# Substitutions in a nanobody against TilS

A tyrosine, with its broad ring and polar tip, sits on a strand amid hydrophobic and charged residues of the target, tRNA lysidine(34) synthetase TilS from Clostridium. The binder is a nanobody, numbered sequentially along its chain. All structures here are predicted, and every verdict on binding is computed from them, not measured.

Target, possibly a single domain: IEALINKDKLDKYSFDYNNCKVHFEVIKDKNNIEFSNNVLIKYFDYDNIKEGLVIRKRKNGDKITPLGMKGNKKLKDIFIDLKVPVELRDQIPILCFDDEIAWIVGYKVSDKFKITNETEKIIKITFTRKE

Starting nanobody, which has no reliably predicted placement on the target: QVQLVESGGGLVQAGDSLRLACAASGINLEFYVMGWFRQAPGKEREYIARIEGDGGSKYYADSVKGRYTISRDNAKNTAYLQMNSLKPEDTANYYCAADFPLFVTNDKTSYYYWGQGTQVTVSS

Predicted complex (target, then binder):
């Protein structure tokens, strides 16, 4: 099931997705952030989100511009390169801002929502496995 | 082809330390959760420790907590298990394993890629 979560409702919002709890935090003072190295915790430019967020499974034709790259890459090719087994690919959450893939959870973030010197507000997104 | 190769096992005396290494090829360990398991003769394979991808959270079974330390070196594509204050009951074949971030548990059936094992024998 796929639902749009409005941008304005994201701060400190939590919900369950499959076997995970997902938590959102909007950080207004970027100078006080201690960035996590956990692959299930990622930070994005909140100011670049126009409408909101969707978490869904992969769809045919999905593409992302991975962080540090200029061109689009097909999700299928990313999963092949990362050696993700076919049977697990539909279980990997695809997090989207405004109809664009921002994060292949656990793997790749989009360059399009990266934090820059111009960013004022940051959204921290945390996936926590239940148990 | 994905390969995990353990090394560093051997025969030691009680109280000694050993460091096990798990060298990976065919995958970039940065994107995987690494676990260590052990199997004593006649027993089931037992969870010992796991470490998240970018060196995040570390977790340990109660039987080894405080004595073992899991770590990783992403530049060498290698995970490590430092084993201190070894006891005869730590004698086992030690396996490293790799799993995907969202589905990992302390259950051996969760882990997708496995090494061949390295024997650790602790004498009295």
């Amino acid at each position: 099931i796929e639902a749009l979560i409005n941008k304005d409702k994201l701060d400190k919002y939590s919900f369950d997705y499959n076997n995970c709890k997902v938590h959102f935090e909007v950080i207004k003072d970027k100078n006080n952030i201690e960035f996590s190295n956990n692959v299930l915790i990622k930070y994005f430019d909140y100011d670049n989100i126009k409408e909101g967020l969707v978490i869904r499974k992969r769809k045919n034709g999905d593409k992302i511009t991975p962080l540090g790259m200029k061109g689009n890459k097909k999700l299928k090719d990313i999963f092949i390169d990362l050696k993700v087994p076919v049977e697990l690919r539909d279980q990997i959450p695809i997090l989207c801002f405004d109809d664009e893939i921002a994060w292949i959870v656990g793997y790749k973030v989009s360059d399009k929502f990266k934090i820059t010197n111009e960013t004022e507000k940051i959204i921290k997104i945390t996936f926590t496995r239940k148990e | 082809q994905v390969q995990l190769v353990e090394s560093g096992g051997g025969l030691v005396q009680a109280g000694d330390s050993l460091r096990l290494a798990c060298a990976a090829s065919g995958i970039n360990l940065e994107f995987y959760v690494m676990g260590w398991f052990r199997q004593a003769p006649g027993k089931e394979r037992e969870y010992i420790a796991r470490i998240e991808g970018d060196g995040g959270s570390k977790y340990y079974a109660d039987s080894v907590k405080g004595r073992y330390t899991i770590s990783r070196d992403n530049a060498k594509n290698t995970a490590y298990l430092q084993m201190n204050s070894l006891k005869p009951e730590d004698t086992a074949n030690y396996y490293c394993a790799a799993d995907f971030p969202l589905f990992v548990t302390n259950d051996k059936t969760s882990y997708y890629y496995w090494g061949q094992g390295t024997q650790v024998t602790v004498s009295s």

Each mutant is compared with the parent sequence, the best design so far. Substitutions are always in the binder.

## Tyr32 to Ile, Phe100 to Trp, Leu102 to Trp

Problem: What follows from isoleucine in CDR1 and two tryptophans in CDR3?

Solution: The mutant comes out behind in the prediction. Neither it nor the parent sequence docks convincingly, so contacts cannot explain the difference.

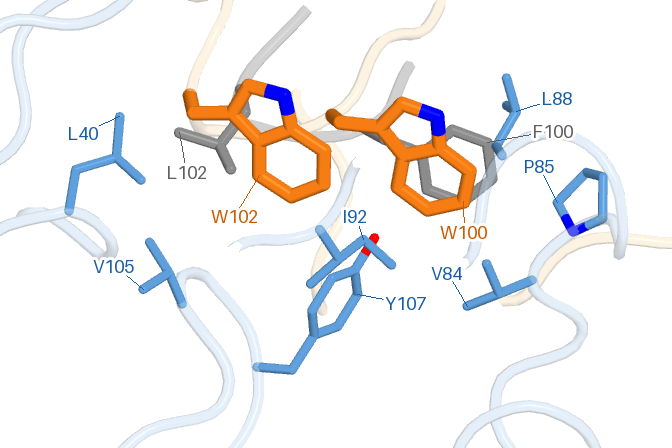
Leu102 to Trp and Phe100 to Trp, old side chains gray and new ones orange, with target residues including Leu40, Ile92 and Tyr107 in blue. Throughout, dashed lines are the polar contacts of just the one model drawn; the description keeps to bonds found in a majority of the models.

## Tyr32 to Ile, Gly53 to Tyr, Phe100 to Trp

Problem: What if the extra ring goes into CDR2, alongside the same Ile32 and Trp100?

Solution: The modelled interaction gets weaker. The placement stays uncertain, and no single substitution can be blamed.

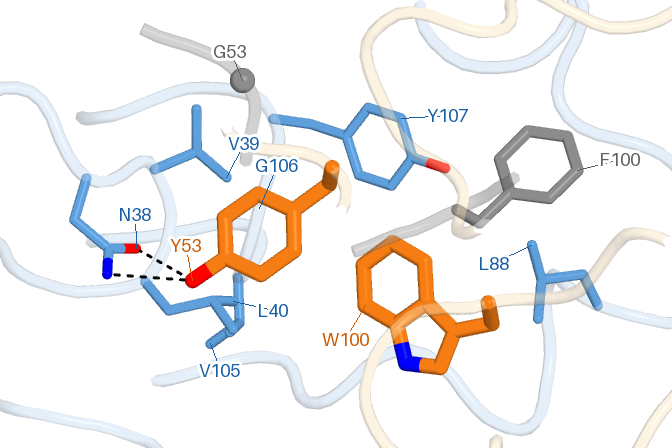
Phe100 to Trp and Gly53 to Tyr, with the target's Val39, Leu88 and Tyr107.

## Pro101 to Glu, Val104 to Glu, Tyr112 to Phe

Problem: How does CDR3 fare with two new acids and one less hydroxyl?

Solution: This combination is expected to reduce affinity. Again there are no dependable contacts to interpret, and the starting sequence remains the parent.

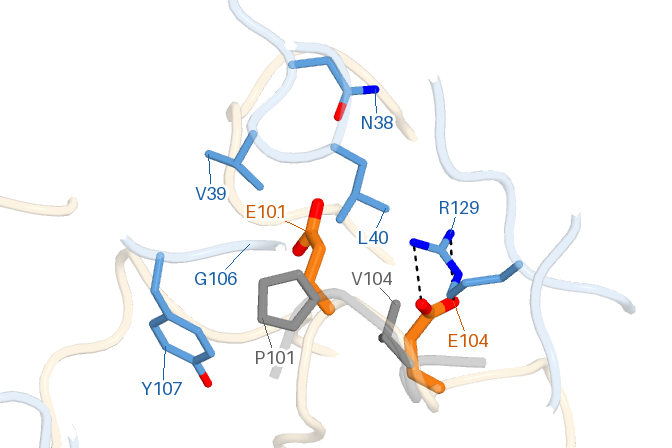
Pro101 to Glu and Val104 to Glu, with the target's Val39, Leu40 and Arg129.

## Phe100 to Tyr

Problem: What does one added hydroxyl in CDR3 do?

Solution: The modelled interaction gets stronger, and this mutant becomes the parent sequence. A credible complex now appears. Tyr100 lies against the target's Leu88, Ile92, Pro93 and Tyr107 and hydrogen-bonds to the backbone of its Val105. The ring probably suits this hydrophobic pocket while the hydroxyl fixes its position, something phenylalanine cannot do.

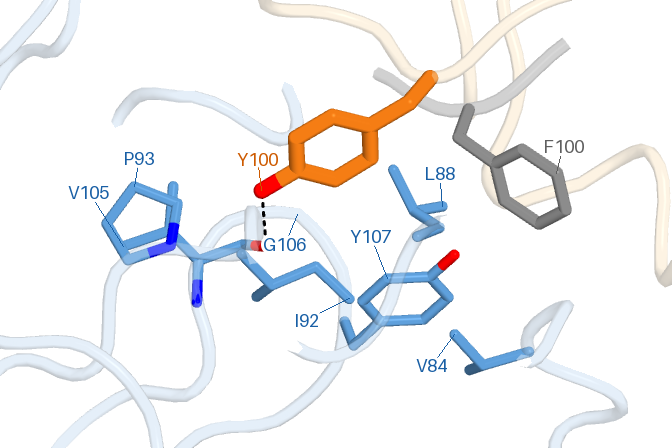
Phe100 to Tyr, with the target's Leu88, Ile92, Val105 and Tyr107.

## Tyr32 to Arg, Val104 to Ile, Tyr113 to Leu

Problem: What happens with arginine in CDR1 and two aliphatic replacements in CDR3?

Solution: The mutant falls far behind in the prediction, with no settled placement. In the parent, Tyr32 touches the target's Leu88 and hydrogen-bonds to its Tyr107. Val104 bonds through its backbone to target Arg129, and Tyr113 bonds to target Glu87. Leucine cannot make that last bond, though any of the substitutions could be responsible.

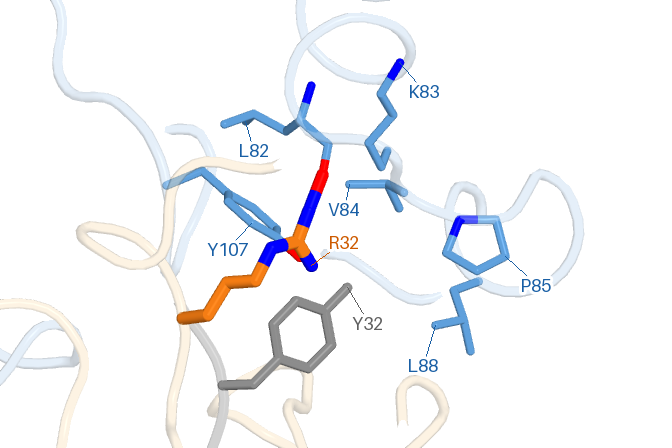
Tyr32 to Arg, with the target's Leu82, Leu88 and Tyr107.

## Tyr32 to Lys, Tyr112 to Lys

Problem: Can lysines stand in for tyrosines in CDR1 and CDR3?

Solution: The pair is expected to reduce affinity sharply, and the docking becomes unreliable. Tyr112 only grazes the target's Glu87 in the parent, so losing Tyr32's ring against target Leu88 may matter more, although neither is changed alone.

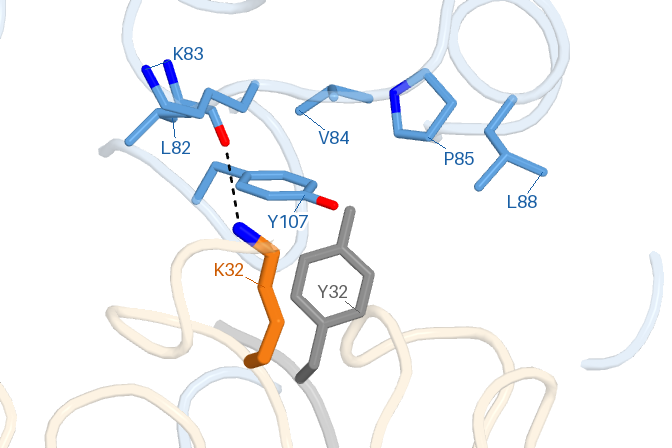
Tyr32 to Lys, with the target's Lys83, Leu88 and Tyr107.

## Phe31 to Tyr, Asn106 to Ser

Problem: What comes of a hydroxyl in CDR1 and a smaller polar residue in CDR3?

Solution: The mutant comes out ahead in the prediction, and both substitutions enter the parent sequence. Tyr31 rests on the target's Leu82 and Tyr107, just as phenylalanine does. Neither asparagine nor serine at binder position 106 makes a lasting contact, so the contacts leave the gain unexplained.

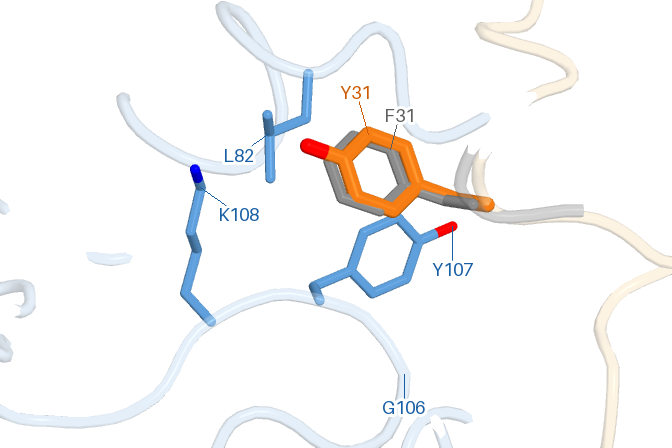
Phe31 to Tyr, with the target's Leu82, Tyr107 and Lys108.

## Asp54 to Lys, Tyr100 to Trp, Pro101 to Gln

Problem: How does a charge reversal in CDR2 combine with two larger CDR3 residues?

Solution: The modelled interaction gets much weaker and loses its defined geometry. The parent's Asp54 just brushes the target's Asn37 and Val39. Pro101 sits against target Val39 and Leu40, with its backbone bonded to Arg129. Glutamine may loosen that loop, while tryptophan lacks the hydroxyl that Tyr100 offers the pocket.

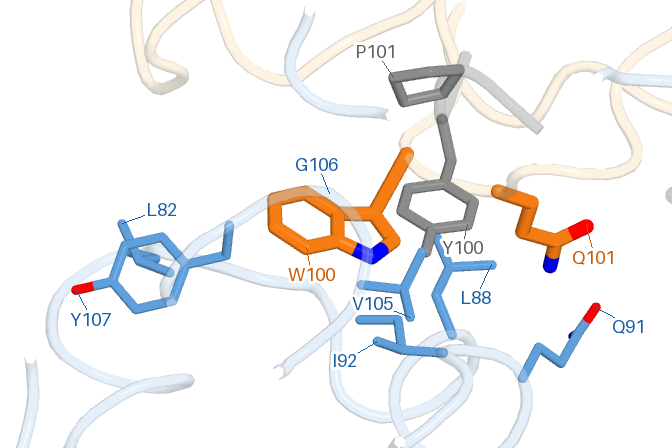
Tyr100 to Trp and Pro101 to Gln, with the target's Leu88, Ile92 and Tyr107.

## Asp54 to Tyr, Leu102 to Gly, Tyr113 to Leu

Problem: What if CDR2 gains a ring while CDR3 loses bulk?

Solution: A large drop in affinity is predicted, and no clear complex forms. Glycine removes the side chain with which Leu102 covers the target's Cys20, Leu40, Pro93 and Phe127. Leu113 gives up the ring against target Pro85 and the hydroxyl bonded to Glu87. Either loss could contribute, as could Tyr54.

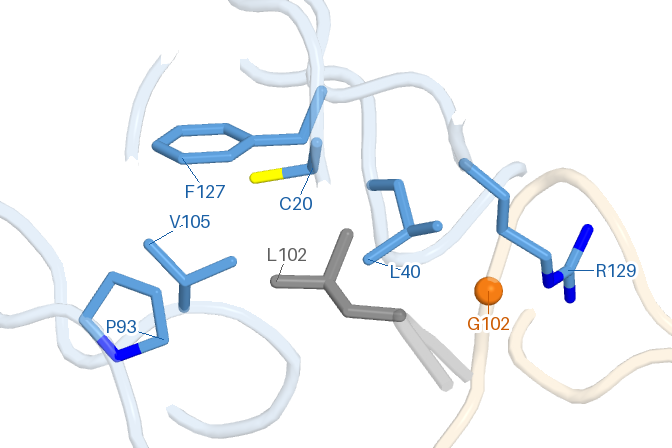
Leu102 to Gly, laid onto the parent's pose, with the target's Cys20, Leu40, Pro93 and Phe127.

## Gly56 to Ile, Leu102 to Val

Problem: What do branched side chains at these CDR2 and CDR3 positions do?

Solution: This mutant lands far behind in the prediction, without a trustworthy placement. Valine shortens the side chain facing the target's Leu40 and Phe127. Gly56 has no regular target contact, but glycine permits turns that isoleucine resists, so CDR2 may be strained. The two effects cannot be separated here.

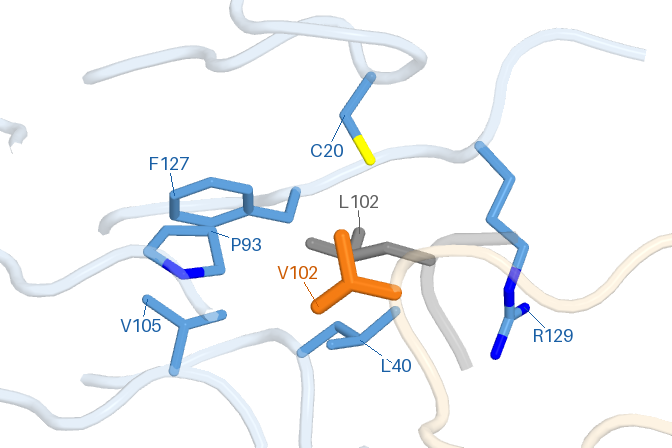
Leu102 to Val, with the target's Leu40, Pro93 and Phe127.

## Tyr31 to Glu, Val104 to Ile

Problem: How does an acid in CDR1 fare with a slightly larger residue in CDR3?

Solution: The substitutions are expected to reduce affinity greatly, and the placement becomes doubtful. Glutamate is a poor chemical match for the target's Leu82 and Tyr107, where Tyr31 lies. Isoleucine could in principle keep Val104's backbone bond to target Arg129, but it is not cleared of blame.

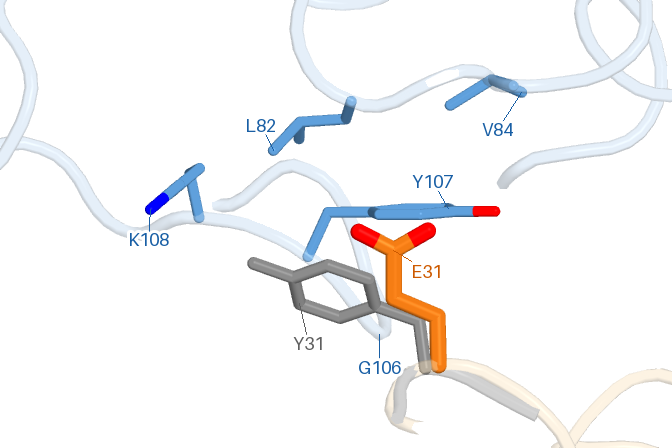
Tyr31 to Glu, laid onto the parent's pose, with the target's Leu82, Tyr107 and Lys108.

## Thr109 to Ser

Problem: Does removing this CDR3 methyl group matter?

Solution: Predicted affinity is essentially unchanged, and the parent keeps Thr109. Neither residue holds a contact with the target, which plausibly explains the indifference.

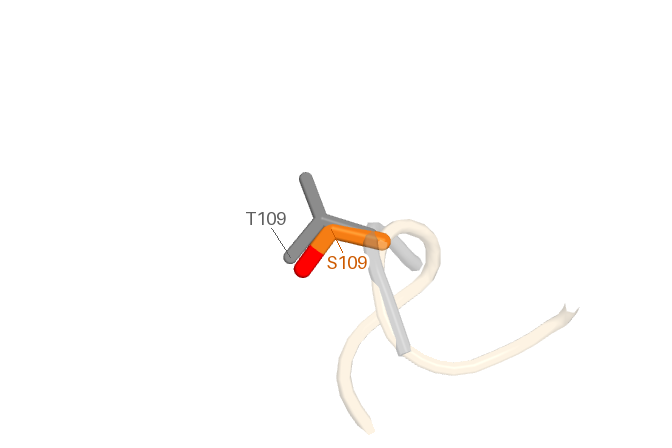
Thr109 to Ser, with no target residue near enough to draw.

## Ile27 to Asp, Asn28 to Tyr, Tyr100 to Trp

Problem: What follows from an acid and a ring in CDR1, plus tryptophan in CDR3?

Solution: The modelled interaction gets far weaker, with no reliable docking. In the parent, Ile27 leans on the target's Pro85 and Asn28 bonds to the backbone of its Leu82. Both are replaced along with Tyr100, so tryptophan's share of the loss is unknown.

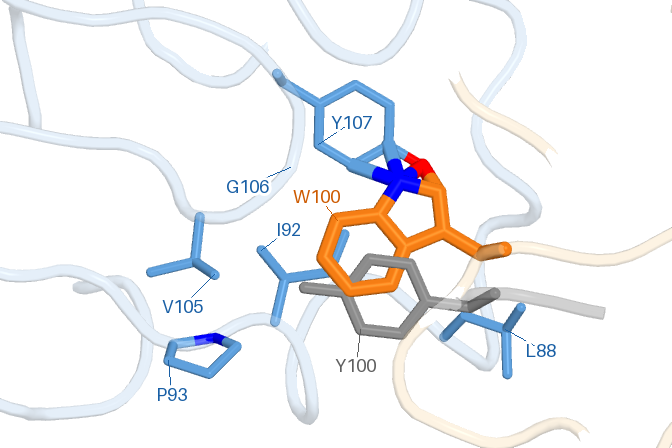
Tyr100 to Trp, with the target's Ile92, Pro93, Val105 and Tyr107.

## Tyr100 to Gly

Problem: What if this CDR3 side chain is removed altogether?

Solution: That alone is expected to reduce affinity steeply, leaving the placement unresolved. Glycine can neither fill the space among the target's Leu88, Ile92, Pro93, Val105 and Tyr107 nor replace the hydroxyl's bond. Tyr100 appears to be an anchor.

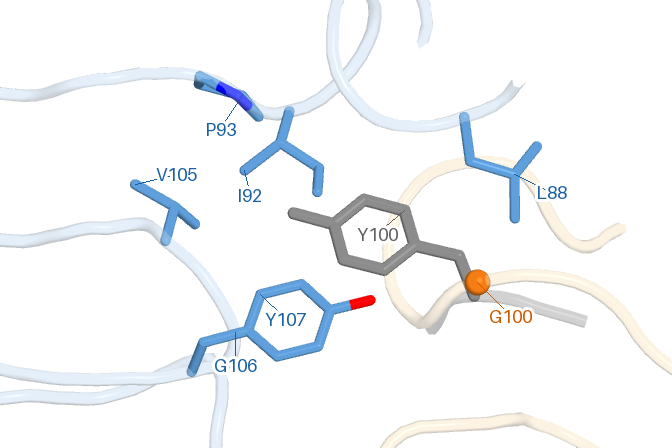
Tyr100 to Gly, with the target's Leu88, Ile92, Val105 and Tyr107.

## Tyr100 to His

Problem: Can a smaller polar ring serve at the same position?

Solution: Histidine comes out far behind in the prediction. It still touches the target's Ile92 and Tyr107, but loses Leu88, Pro93 and Val105, including the hydrogen bond. Binder Val2 also leaves target Pro85, and binder Tyr32 leaves Leu88. The pocket seems to need tyrosine's reach as well as a ring.

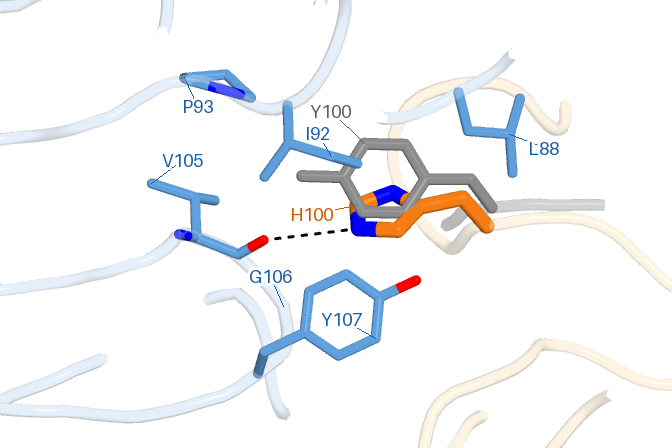
Tyr100 to His, with the target's Ile92, Pro93, Val105 and Tyr107.

## Tyr32 to Met, Glu52 to Tyr, Pro101 to Trp

Problem: What is the effect of one substitution in each CDR?

Solution: The modelled interaction weakens greatly, and no convincing arrangement remains. Tyr52 cannot form Glu52's salt bridge with the target's Arg129. Met32 lacks the hydroxyl that bonds to target Tyr107, and Trp101 may crowd target Val39 and Leu40. All are plausible causes.

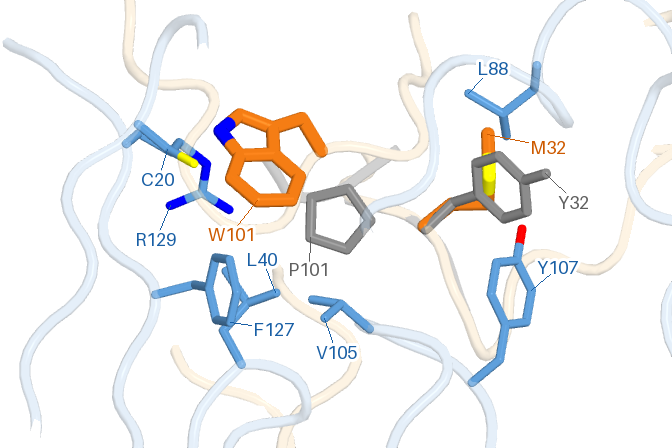
Pro101 to Trp and Tyr32 to Met, laid onto the parent's pose, with the target's Leu40, Leu88, Tyr107 and Arg129.

## Gly53 to Ala, Asp99 to Asn, Leu102 to Val

Problem: What do a methyl in CDR2 and an amide and shorter branch in CDR3 achieve?

Solution: Together they are expected to enhance affinity greatly, and all enter the parent sequence. Ala53 settles against the target's Val39, which glycine only skims. Asn99 lightly meets target Leu88, where aspartate has no stable contact. Val102 trades the target's Cys20, Leu40 and Phe127 for Ile92 and Val105, keeping Pro93.

The binder's Val2 and Ile27 also shift from target Pro85 to Lys83, and Tyr32 takes over from Asn28 in bonding to the backbone of target Leu82. This suggests the nanobody reseats itself. No substitution earns sole credit, and Val102 fares very differently beside Ile56, so context seems to matter.

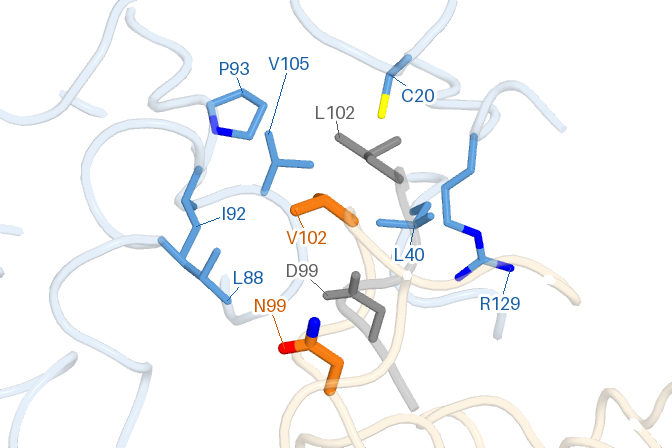
Leu102 to Val and Asp99 to Asn, with the target's Leu88, Ile92, Pro93 and Val105.

## Phe103 to Asn

Problem: What happens when a small amide replaces this CDR3 ring?

Solution: The mutant drops far behind in the prediction. Phe103 covers the target's Leu88, Gln91 and Ile92, whereas asparagine makes only a hydrogen bond to Gln91. That bond apparently cannot repay the lost hydrophobic packing.

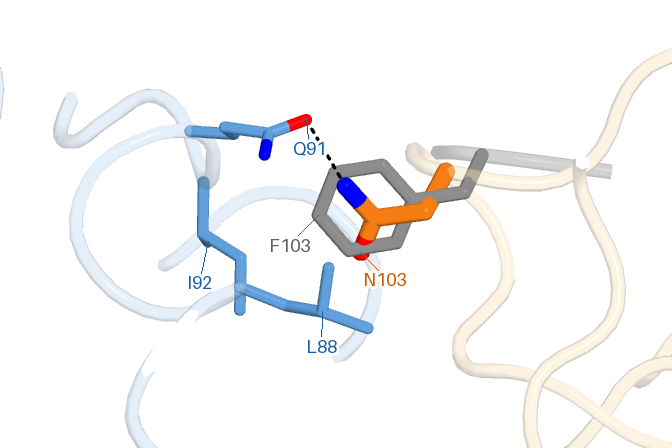
Phe103 to Asn, with the target's Leu88, Gln91 and Ile92.

## The resulting design and what the target wants

The best design carries Phe31 to Tyr, Gly53 to Ala, Asp99 to Asn, Phe100 to Tyr, Leu102 to Val and Asn106 to Ser. It comes out far ahead of the start in the prediction, with a confidently modelled interface.

Final nanobody: QVQLVESGGGLVQAGDSLRLACAASGINLEYYVMGWFRQAPGKEREYIARIEADGGSKYYADSVKGRYTISRDNAKNTAYLQMNSLKPEDTANYYCAANYPVFVTSDKTSYYYWGQGTQVTVSS

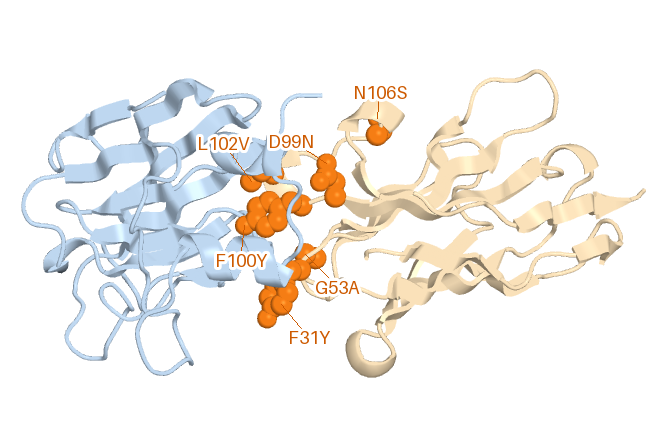
The final complex, target pale blue and binder pale orange, with side chains that differ from the start as orange spheres.

The predictions favor a hydrophobic CDR3 core with well-placed hydrogen bonds. Single substitutions support tyrosine at binder position 100, now bonded to the backbone of target Val105 and Tyr107, and a large nonpolar side chain at 103, covering target Leu88 and Ile92. Between them, compact Pro101 and Val102 meet the target's Val39 and Pro93, respectively.

Support for the surrounding positions comes from contacts and combined substitutions. The models favor a ring at 31 against target Leu82 and Tyr107, and tyrosines at 32 and 113 bonding to the target backbone around Lys83. Binder Tyr112 bonds to target Glu87, and binder Ser106 to Glu131. Small Ala53 fits target Val39, while Asp54 bonds to the backbone of target Asn38. The target's Arg129 takes a salt bridge from Glu52 and backbone bonds from Pro101 and Val104, although binder Arg50 puts a like charge nearby.

The predictions most clearly disfavor shrinking Tyr100 or swapping Phe103 for a small polar residue. With less certainty, they argue against tryptophan at 100, charges at 31 or 32, and giving up Pro101 or Tyr113.